Student: The target is a zinc-ribbon domain-containing protein from Clavibacter michiganensis: MPEPVDAWWARRRWSRGLDVPYPVGAYREAWASFPVLIRQYHPDLNRGITLTQVPPAADVLLTWQCDVGHVFVATPEEQRRRPGRERRRSSWCPDVLLYKSGLALVGESGVPRWCRV

The starting minibinder is: GAAAREAQRERILELLLAYYRRRLRRRMEENPGGISPEERARYEDQFEFFREVNKDNVDDVPPPYLRLLEQQ

Predicted structure:
Amino acid sequence: MPEPVDAWWARRRWSRGLDVPYPVGAYREAWASFPVLIRQYHPDLNRGITLTQVPPAADVLLTWQCDVGHVFVATPEEQRRRPGRERRRSSWCPDVLLYKSGLALVGESGVPRWCRV
Amino acid sequence: GAAAREAQRERILELLLAYYRRRLRRRMEENPGGISPEERARYEDQFEFFREVNKDNVDDVPPPYLRLLEQQ
């Protein structure tokens, strides 16, 4: 189960007693190939945490916003696994894609949240 | 030409950055205490990262979004 961003960050910050492995900029290069995801990510929706502090493989629920204003929750991996064309469009969001595609994709939990790729 | 396309990309990038700066400004105005200098520095790092990555990568901005950015 992916963690909410508060729990994810608190566990890592608290457990470090040492230097945090996620300083600002730590994952800058890893995110550089996903310009559209950078456009959808807003630190103000995520407790001030910047995307460059988050590993792209992190199992954490982040909050994103599409070009038309829809706010949605997804992990970094869910965002990176979007279909190729949609991965490169900042207007992408689960509500718009599911509605426009006519697909009622129901996850294994029975709650539509994300079109799994 | 190539010069015109580059100028358009720079214009789009500037509009996107202006949008993100206005978003930060609104957050400060809506928050009675503002944001800490540390949080502001993190936002500025995110803006610089955004500029760096997207300078050559703004061709996919949809026209309705571009118009929204121009009006904001």

Every structure and outcome here is a computational prediction, not an assay result.

The first design is Y43D, in the binder's second helix, where Tyr43 rests on the target's Pro43. Where does it land relative to the starting sequence?

Tutor: On par in the predictions, so the parent sequence stays. Asp43 only grazes target Thr50, while binder Tyr20 and Asp45 gain hydrogen bonds that may offset the lost packing.

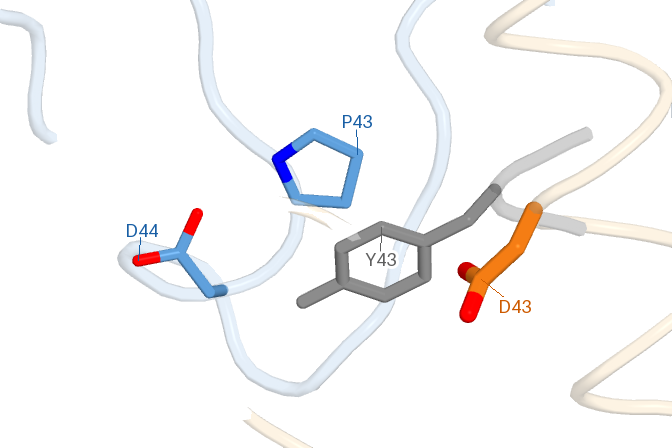
Y43D beside target Pro43 and Asp44, with the old side chain gray, the new one orange and target residues blue. In every panel, a dashed line is a polar contact in that particular model; only those that persist from model to model count as bonds in the text.

Student: Tyr65, in the binder's third helix, lies against target Asp67. With Y65N, would the complex be more or less stable?

Tutor: Less stable, as modelled, with no reliable placement of the binder. Asparagine may be too short to reach Asp67.

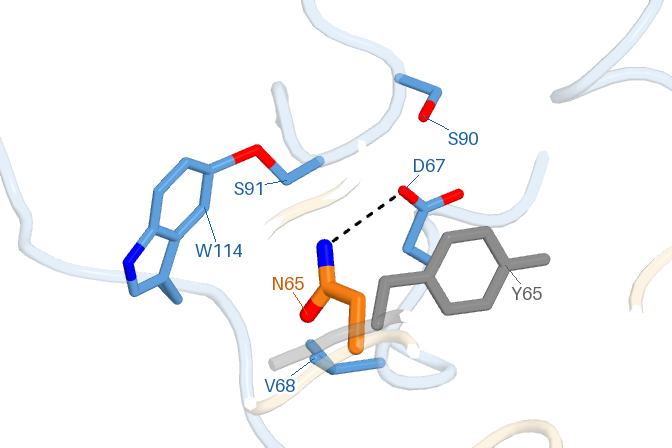
Y65N near target Asp67, Val68 and Ser90.

Student: In the second helix, Phe49 nestles among target Arg28, Trp31, Ala32, Ile38 and Thr52, and Val53 meets Ala32, Pro35 and Ile38. Does F49W/V53Y bring stronger binding?

Tutor: No, predicted binding weakens, and the pose is uncertain. Larger rings may overcrowd this mostly hydrophobic patch, though either mutation could be responsible.

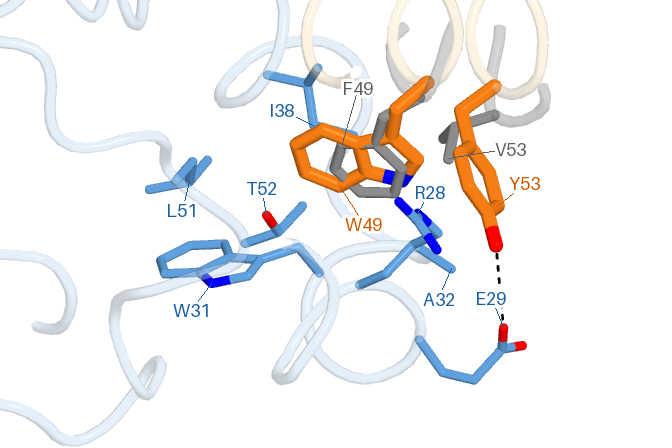
F49W/V53Y with target Arg28, Trp31, Ala32 and Ile38.

Student: F49Y/N54S changes that same phenylalanine, along with Asn54, which hydrogen-bonds to target Arg39. Where does it land?

Tutor: Below the parent sequence, without a dependable predicted pose. Tyrosine's hydroxyl could be costly to bury, or serine could fall short of Arg39.

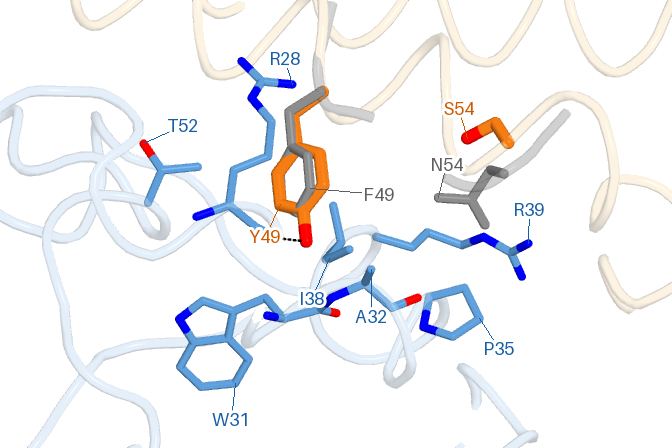
F49Y/N54S with target Trp31, Ile38 and Arg39.

Student: Y43R/F49P replaces the rings lying on target Pro43 and in the patch around Trp31. Is the complex more or less stable?

Tutor: Less stable, by prediction, with no convincing pose. Proline removes the aromatic packing and tends to break helices, making it the likelier culprit, but Arg43's effect isn't separated.

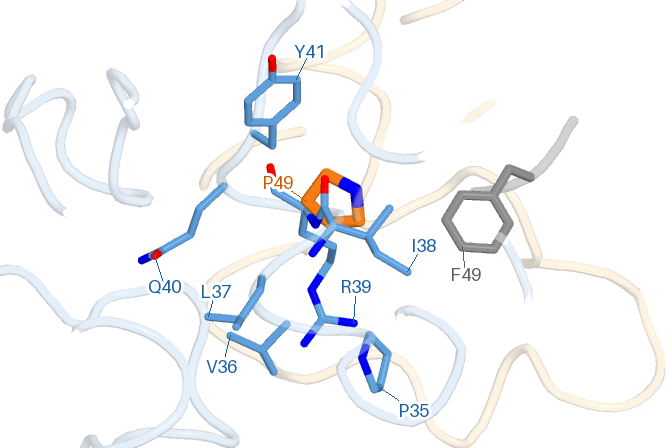
F49P laid onto the earlier design's pose, near target Pro35, Ile38 and Arg39.

Student: Binder Gln46 touches target Pro43 and Thr50 and hydrogen-bonds to Leu51's backbone. In the loop after the second helix, Asn57 touches target Pro35 and bonds through its backbone to Arg39. Does Q46G/N57I strengthen binding?

Tutor: No, it is expected to weaken, and the binder's position is unresolved. Glycine gives up glutamine's contacts and may loosen the helix, while branched isoleucine might strain the loop.

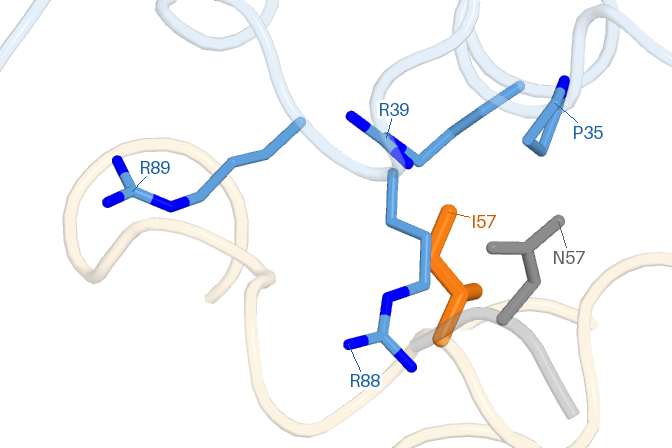
N57I near target Pro35 and Arg39.

Student: In that loop, Val58 just brushes target Arg39, and Pro62 brushes Asp67, Ser90 and Ser91. Where does V58T/P62D land?

Tutor: Level with the parent sequence in the predictions, so it isn't kept. Thr58 remains marginal. Asp62 forms a salt bridge with target Arg89, perhaps too exposed to water to add much.

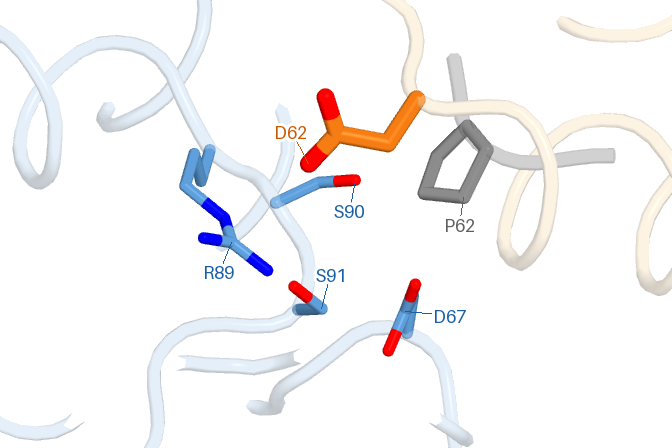
P62D with target Asp67, Arg89 and Ser90.

Student: In the third helix, Tyr65 lies on target Asp67, which Leu68 hardly reaches. Would Y65Q/L68F make the complex more or less stable?

Tutor: Far more stable, as computed, and this becomes the parent sequence. Binder Gln65 keeps the contact with Asp67 and adds a hydrogen bond, while Phe68 covers target Val68 and Gly69. Binder Leu16 also settles against target Arg39. A donor for the carboxylate and a ring for the nonpolar surface both seem well suited, but neither can take sole credit.

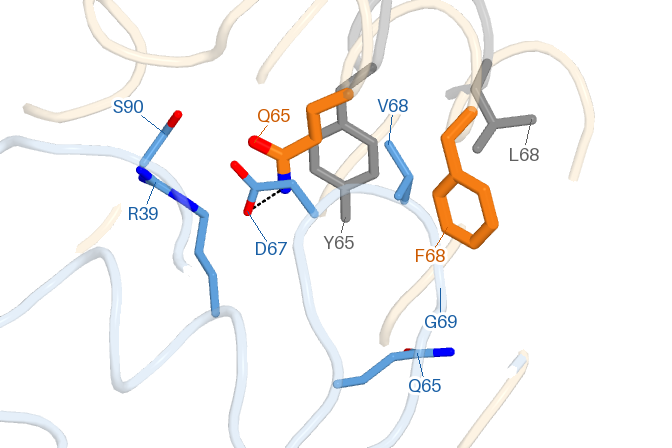
Y65Q/L68F with target Asp67, Val68 and Gly69.

Student: N54Q/Q65H changes the binder residues that hydrogen-bond to target Arg39 and Asp67. Does it bind more strongly?

Tutor: No, modelled binding weakens. Gln54 bonds to the backbone of target Pro35 instead, and His65 touches Asp67 and Val68 without a hydrogen bond. Binder Asp60 also loses its salt bridge to Arg39. These polar losses may add up.

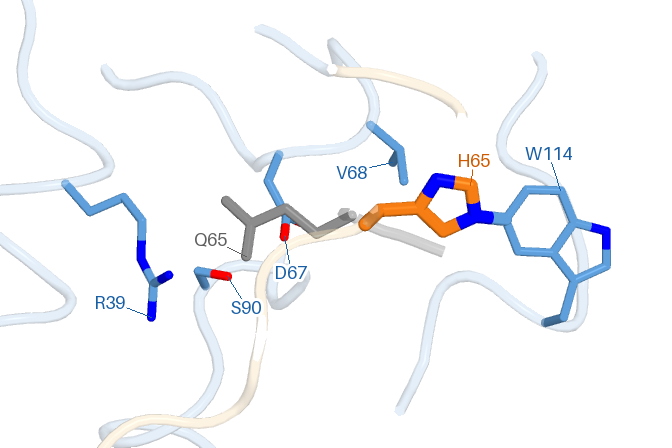
Q65H with target Arg39, Asp67 and Val68.

Student: Asp59, in the binder's loop, has no consistent contact with the target. Where does D59W land?

Tutor: On par, by prediction, and it is left behind. Tryptophan finds no lasting partner either, presumably because this position faces solvent.

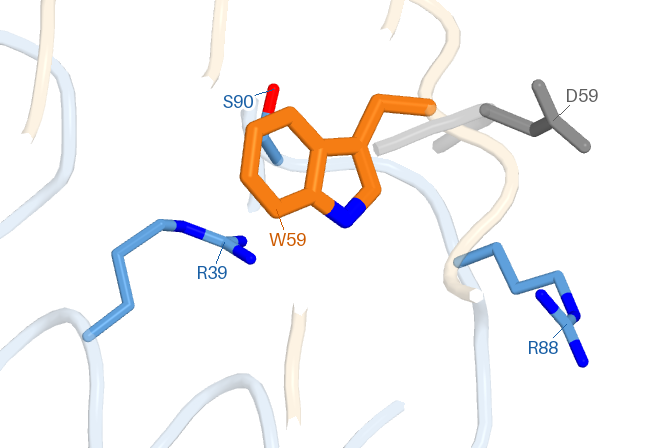
D59W near target Arg39, Arg88 and Ser90.

Student: In the binder's first helix, Tyr19 hydrogen-bonds to the target's Gln65, while Arg23 lies on target His42 and forms a salt bridge with Asp44. Is the Y19M/R23M complex more or less stable?

Tutor: Much less stable in the predictions, with no trustworthy pose. Methionine can replace neither the hydroxyl nor the positive charge, so this surface probably needs at least one of those polar partners.

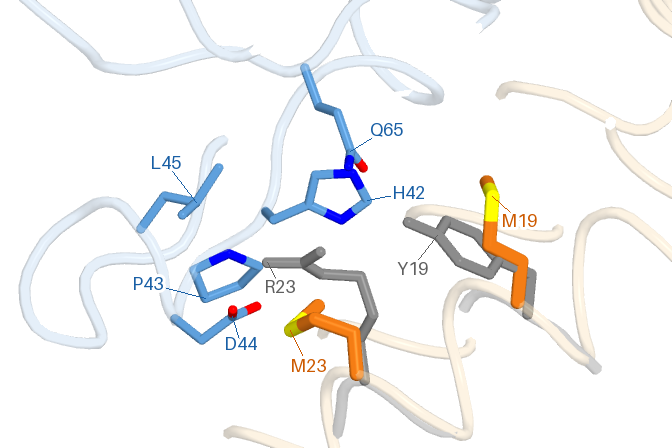
Y19M/R23M laid onto the earlier design's pose, near target His42, Asp44 and Gln65.

Student: Binder Glu52 forms a salt bridge with target Arg28, and Asp60 forms one with Arg39 while touching Arg88. Does E52K/D60E strengthen binding?

Tutor: No, predicted binding matches the parent sequence, which stays. Lys52 has no lasting contact, and Glu60 keeps only a backbone-mediated hydrogen bond to Arg39. Both salt bridges therefore look dispensable.

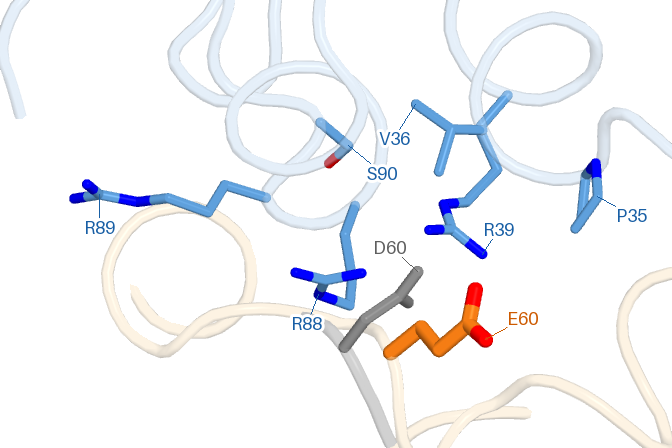
D60E with target Arg39, Arg88 and Arg89.

Student: Binder Asn54 lies against target Arg39 and hydrogen-bonds to it, while Pro64, in the third helix, skims target Val68. Where does N54M/P64A land?

Tutor: Above the parent sequence in the predictions, and both mutations carry forward. Met54 spreads across target Pro35, Ile38 and Arg39, Ala64 still only skims Val68, and binder Gln65 gains a hydrogen bond to Arg39. Methionine plausibly suits this nonpolar surface, including arginine's hydrocarbon stem, though alanine could also help by steadying its helix.

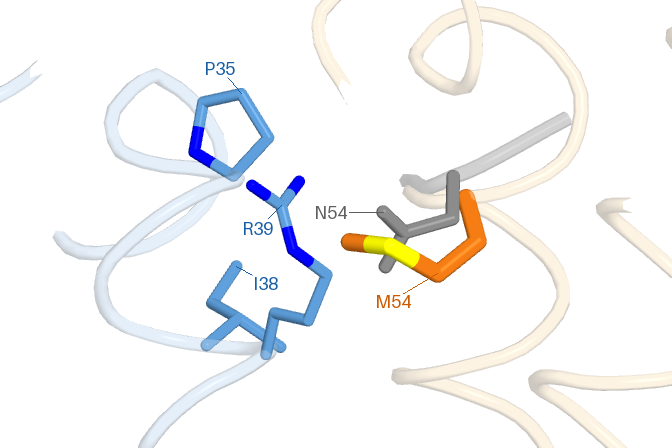
N54M with target Pro35, Ile38 and Arg39.

Student: Gln71, near the end of the third helix, makes no regular target contact. Would Q71R make the complex more or less stable?

Tutor: About equally stable, as modelled, so it isn't adopted. Arginine also stays clear of the target, apparently leaving its charge nothing to pair with.

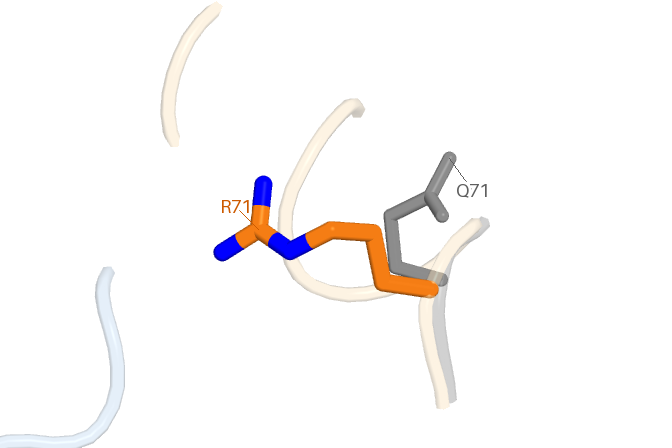
Q71R, with no target residue close enough to draw.

Student: Leu24, in the first helix, sits against target Pro43. Does L24Y bring stronger binding?

Tutor: Yes, stronger binding is predicted, and this is the new parent sequence. Yet Tyr24 has no steady contact with the target. Binder Arg23 trades its hydrogen bond to target Gln65 for one to His42. Binder Arg42 bonds to the backbone of target Gly48 and packs against Thr50, where binder Gln46 loses its packing. Tyrosine may shift how the helices sit, but its own contacts don't explain the gain.

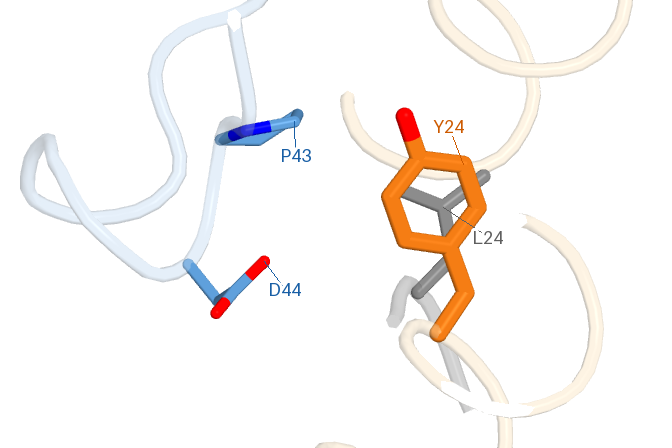
L24Y near target Pro43 and Asp44.

Student: Binder Gln46 now touches target Tyr41 and Pro43 and hydrogen-bonds to Thr50 and the Leu51 backbone. Ala64 grazes target Asp67 and Val68. Where does Q46V/A64S land?

Tutor: Far below the parent sequence, by prediction. Val46 merely touches Thr50, and Ser64 remains peripheral. Binder Arg42 loses Gly48 and Thr50, and Arg23 switches its bond back to target Gln65. Valine lacks glutamine's reach and polar tip, the likeliest cause, although serine may contribute.

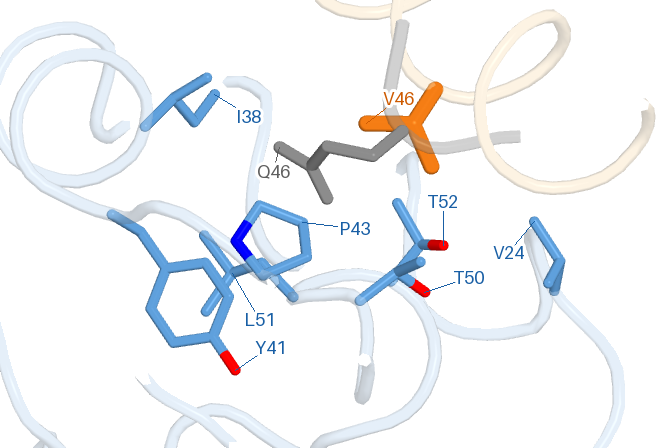
Q46V with target Tyr41, Pro43, Thr50 and Leu51.

Student: Arg42, in the binder's second helix, hydrogen-bonds to the backbone of target Gly48 and lies along Thr50 and Gln53. With R42F, is the complex more or less stable?

Tutor: Far less stable, as computed. Phe42 rests on target Val24 instead. Binder Arg23 loses its bond to His42, Asp45 its bond to Thr50, and Tyr43 its contact with Asp44. A ring cannot donate a hydrogen bond to Gly48, and losing that anchor probably unsettles the neighbors.

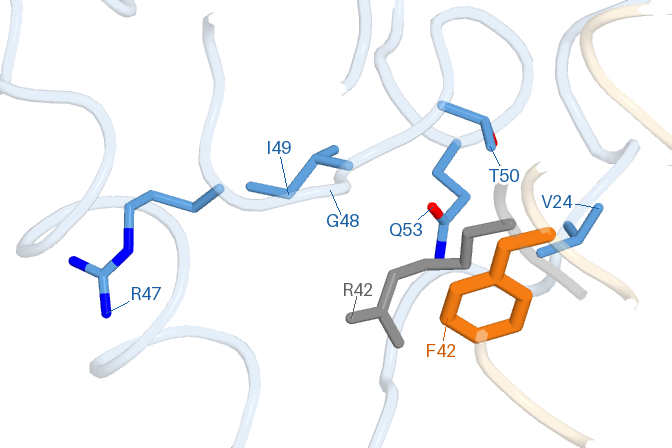
R42F with target Val24, Gly48, Thr50 and Gln53.

Student: Which design is best overall?

Tutor: The one carrying L24Y/N54M/P64A/Y65Q/L68F, which has a confidently modelled interface and is predicted to bind far better than the start: GAAAREAQRERILELLLAYYRRRYRRRMEENPGGISPEERARYEDQFEFFREVMKDNVDDVPPAQLRFLEQQ

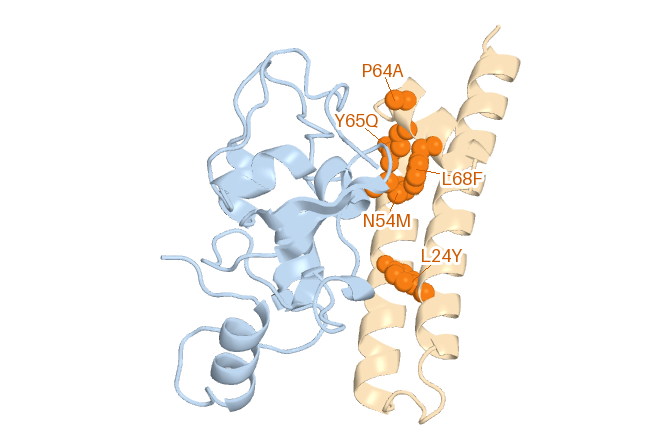
The final complex, with the target pale blue, the binder pale orange and side chains that differ from the start as orange spheres.

Student: What does this target want from a binder?

Tutor: The predictions favor a closely fitted hydrophobic center, with binder Phe49, Phe50, Val53 and Met54 covering the target from Trp31 to Arg39. Beside it, they favor long polar side chains: Arg42 and Gln46 for the target's Gly48 to Leu51 stretch, and Arg23 for His42 and Asp44, with Tyr19 bonding to target Gln65. In the third helix, they favor glutamine at 65 for target Asp67, together with phenylalanine at 68 for Val68 and Gly69. Tyrosine at 24 seems to help indirectly.

They disfavor making those polar anchors hydrophobic or shortening residue 65 to asparagine. Every design that replaces Phe49 also fares worse, though each carries another mutation. Peripheral salt bridges, and changes at 59 or 71, appear to make little difference.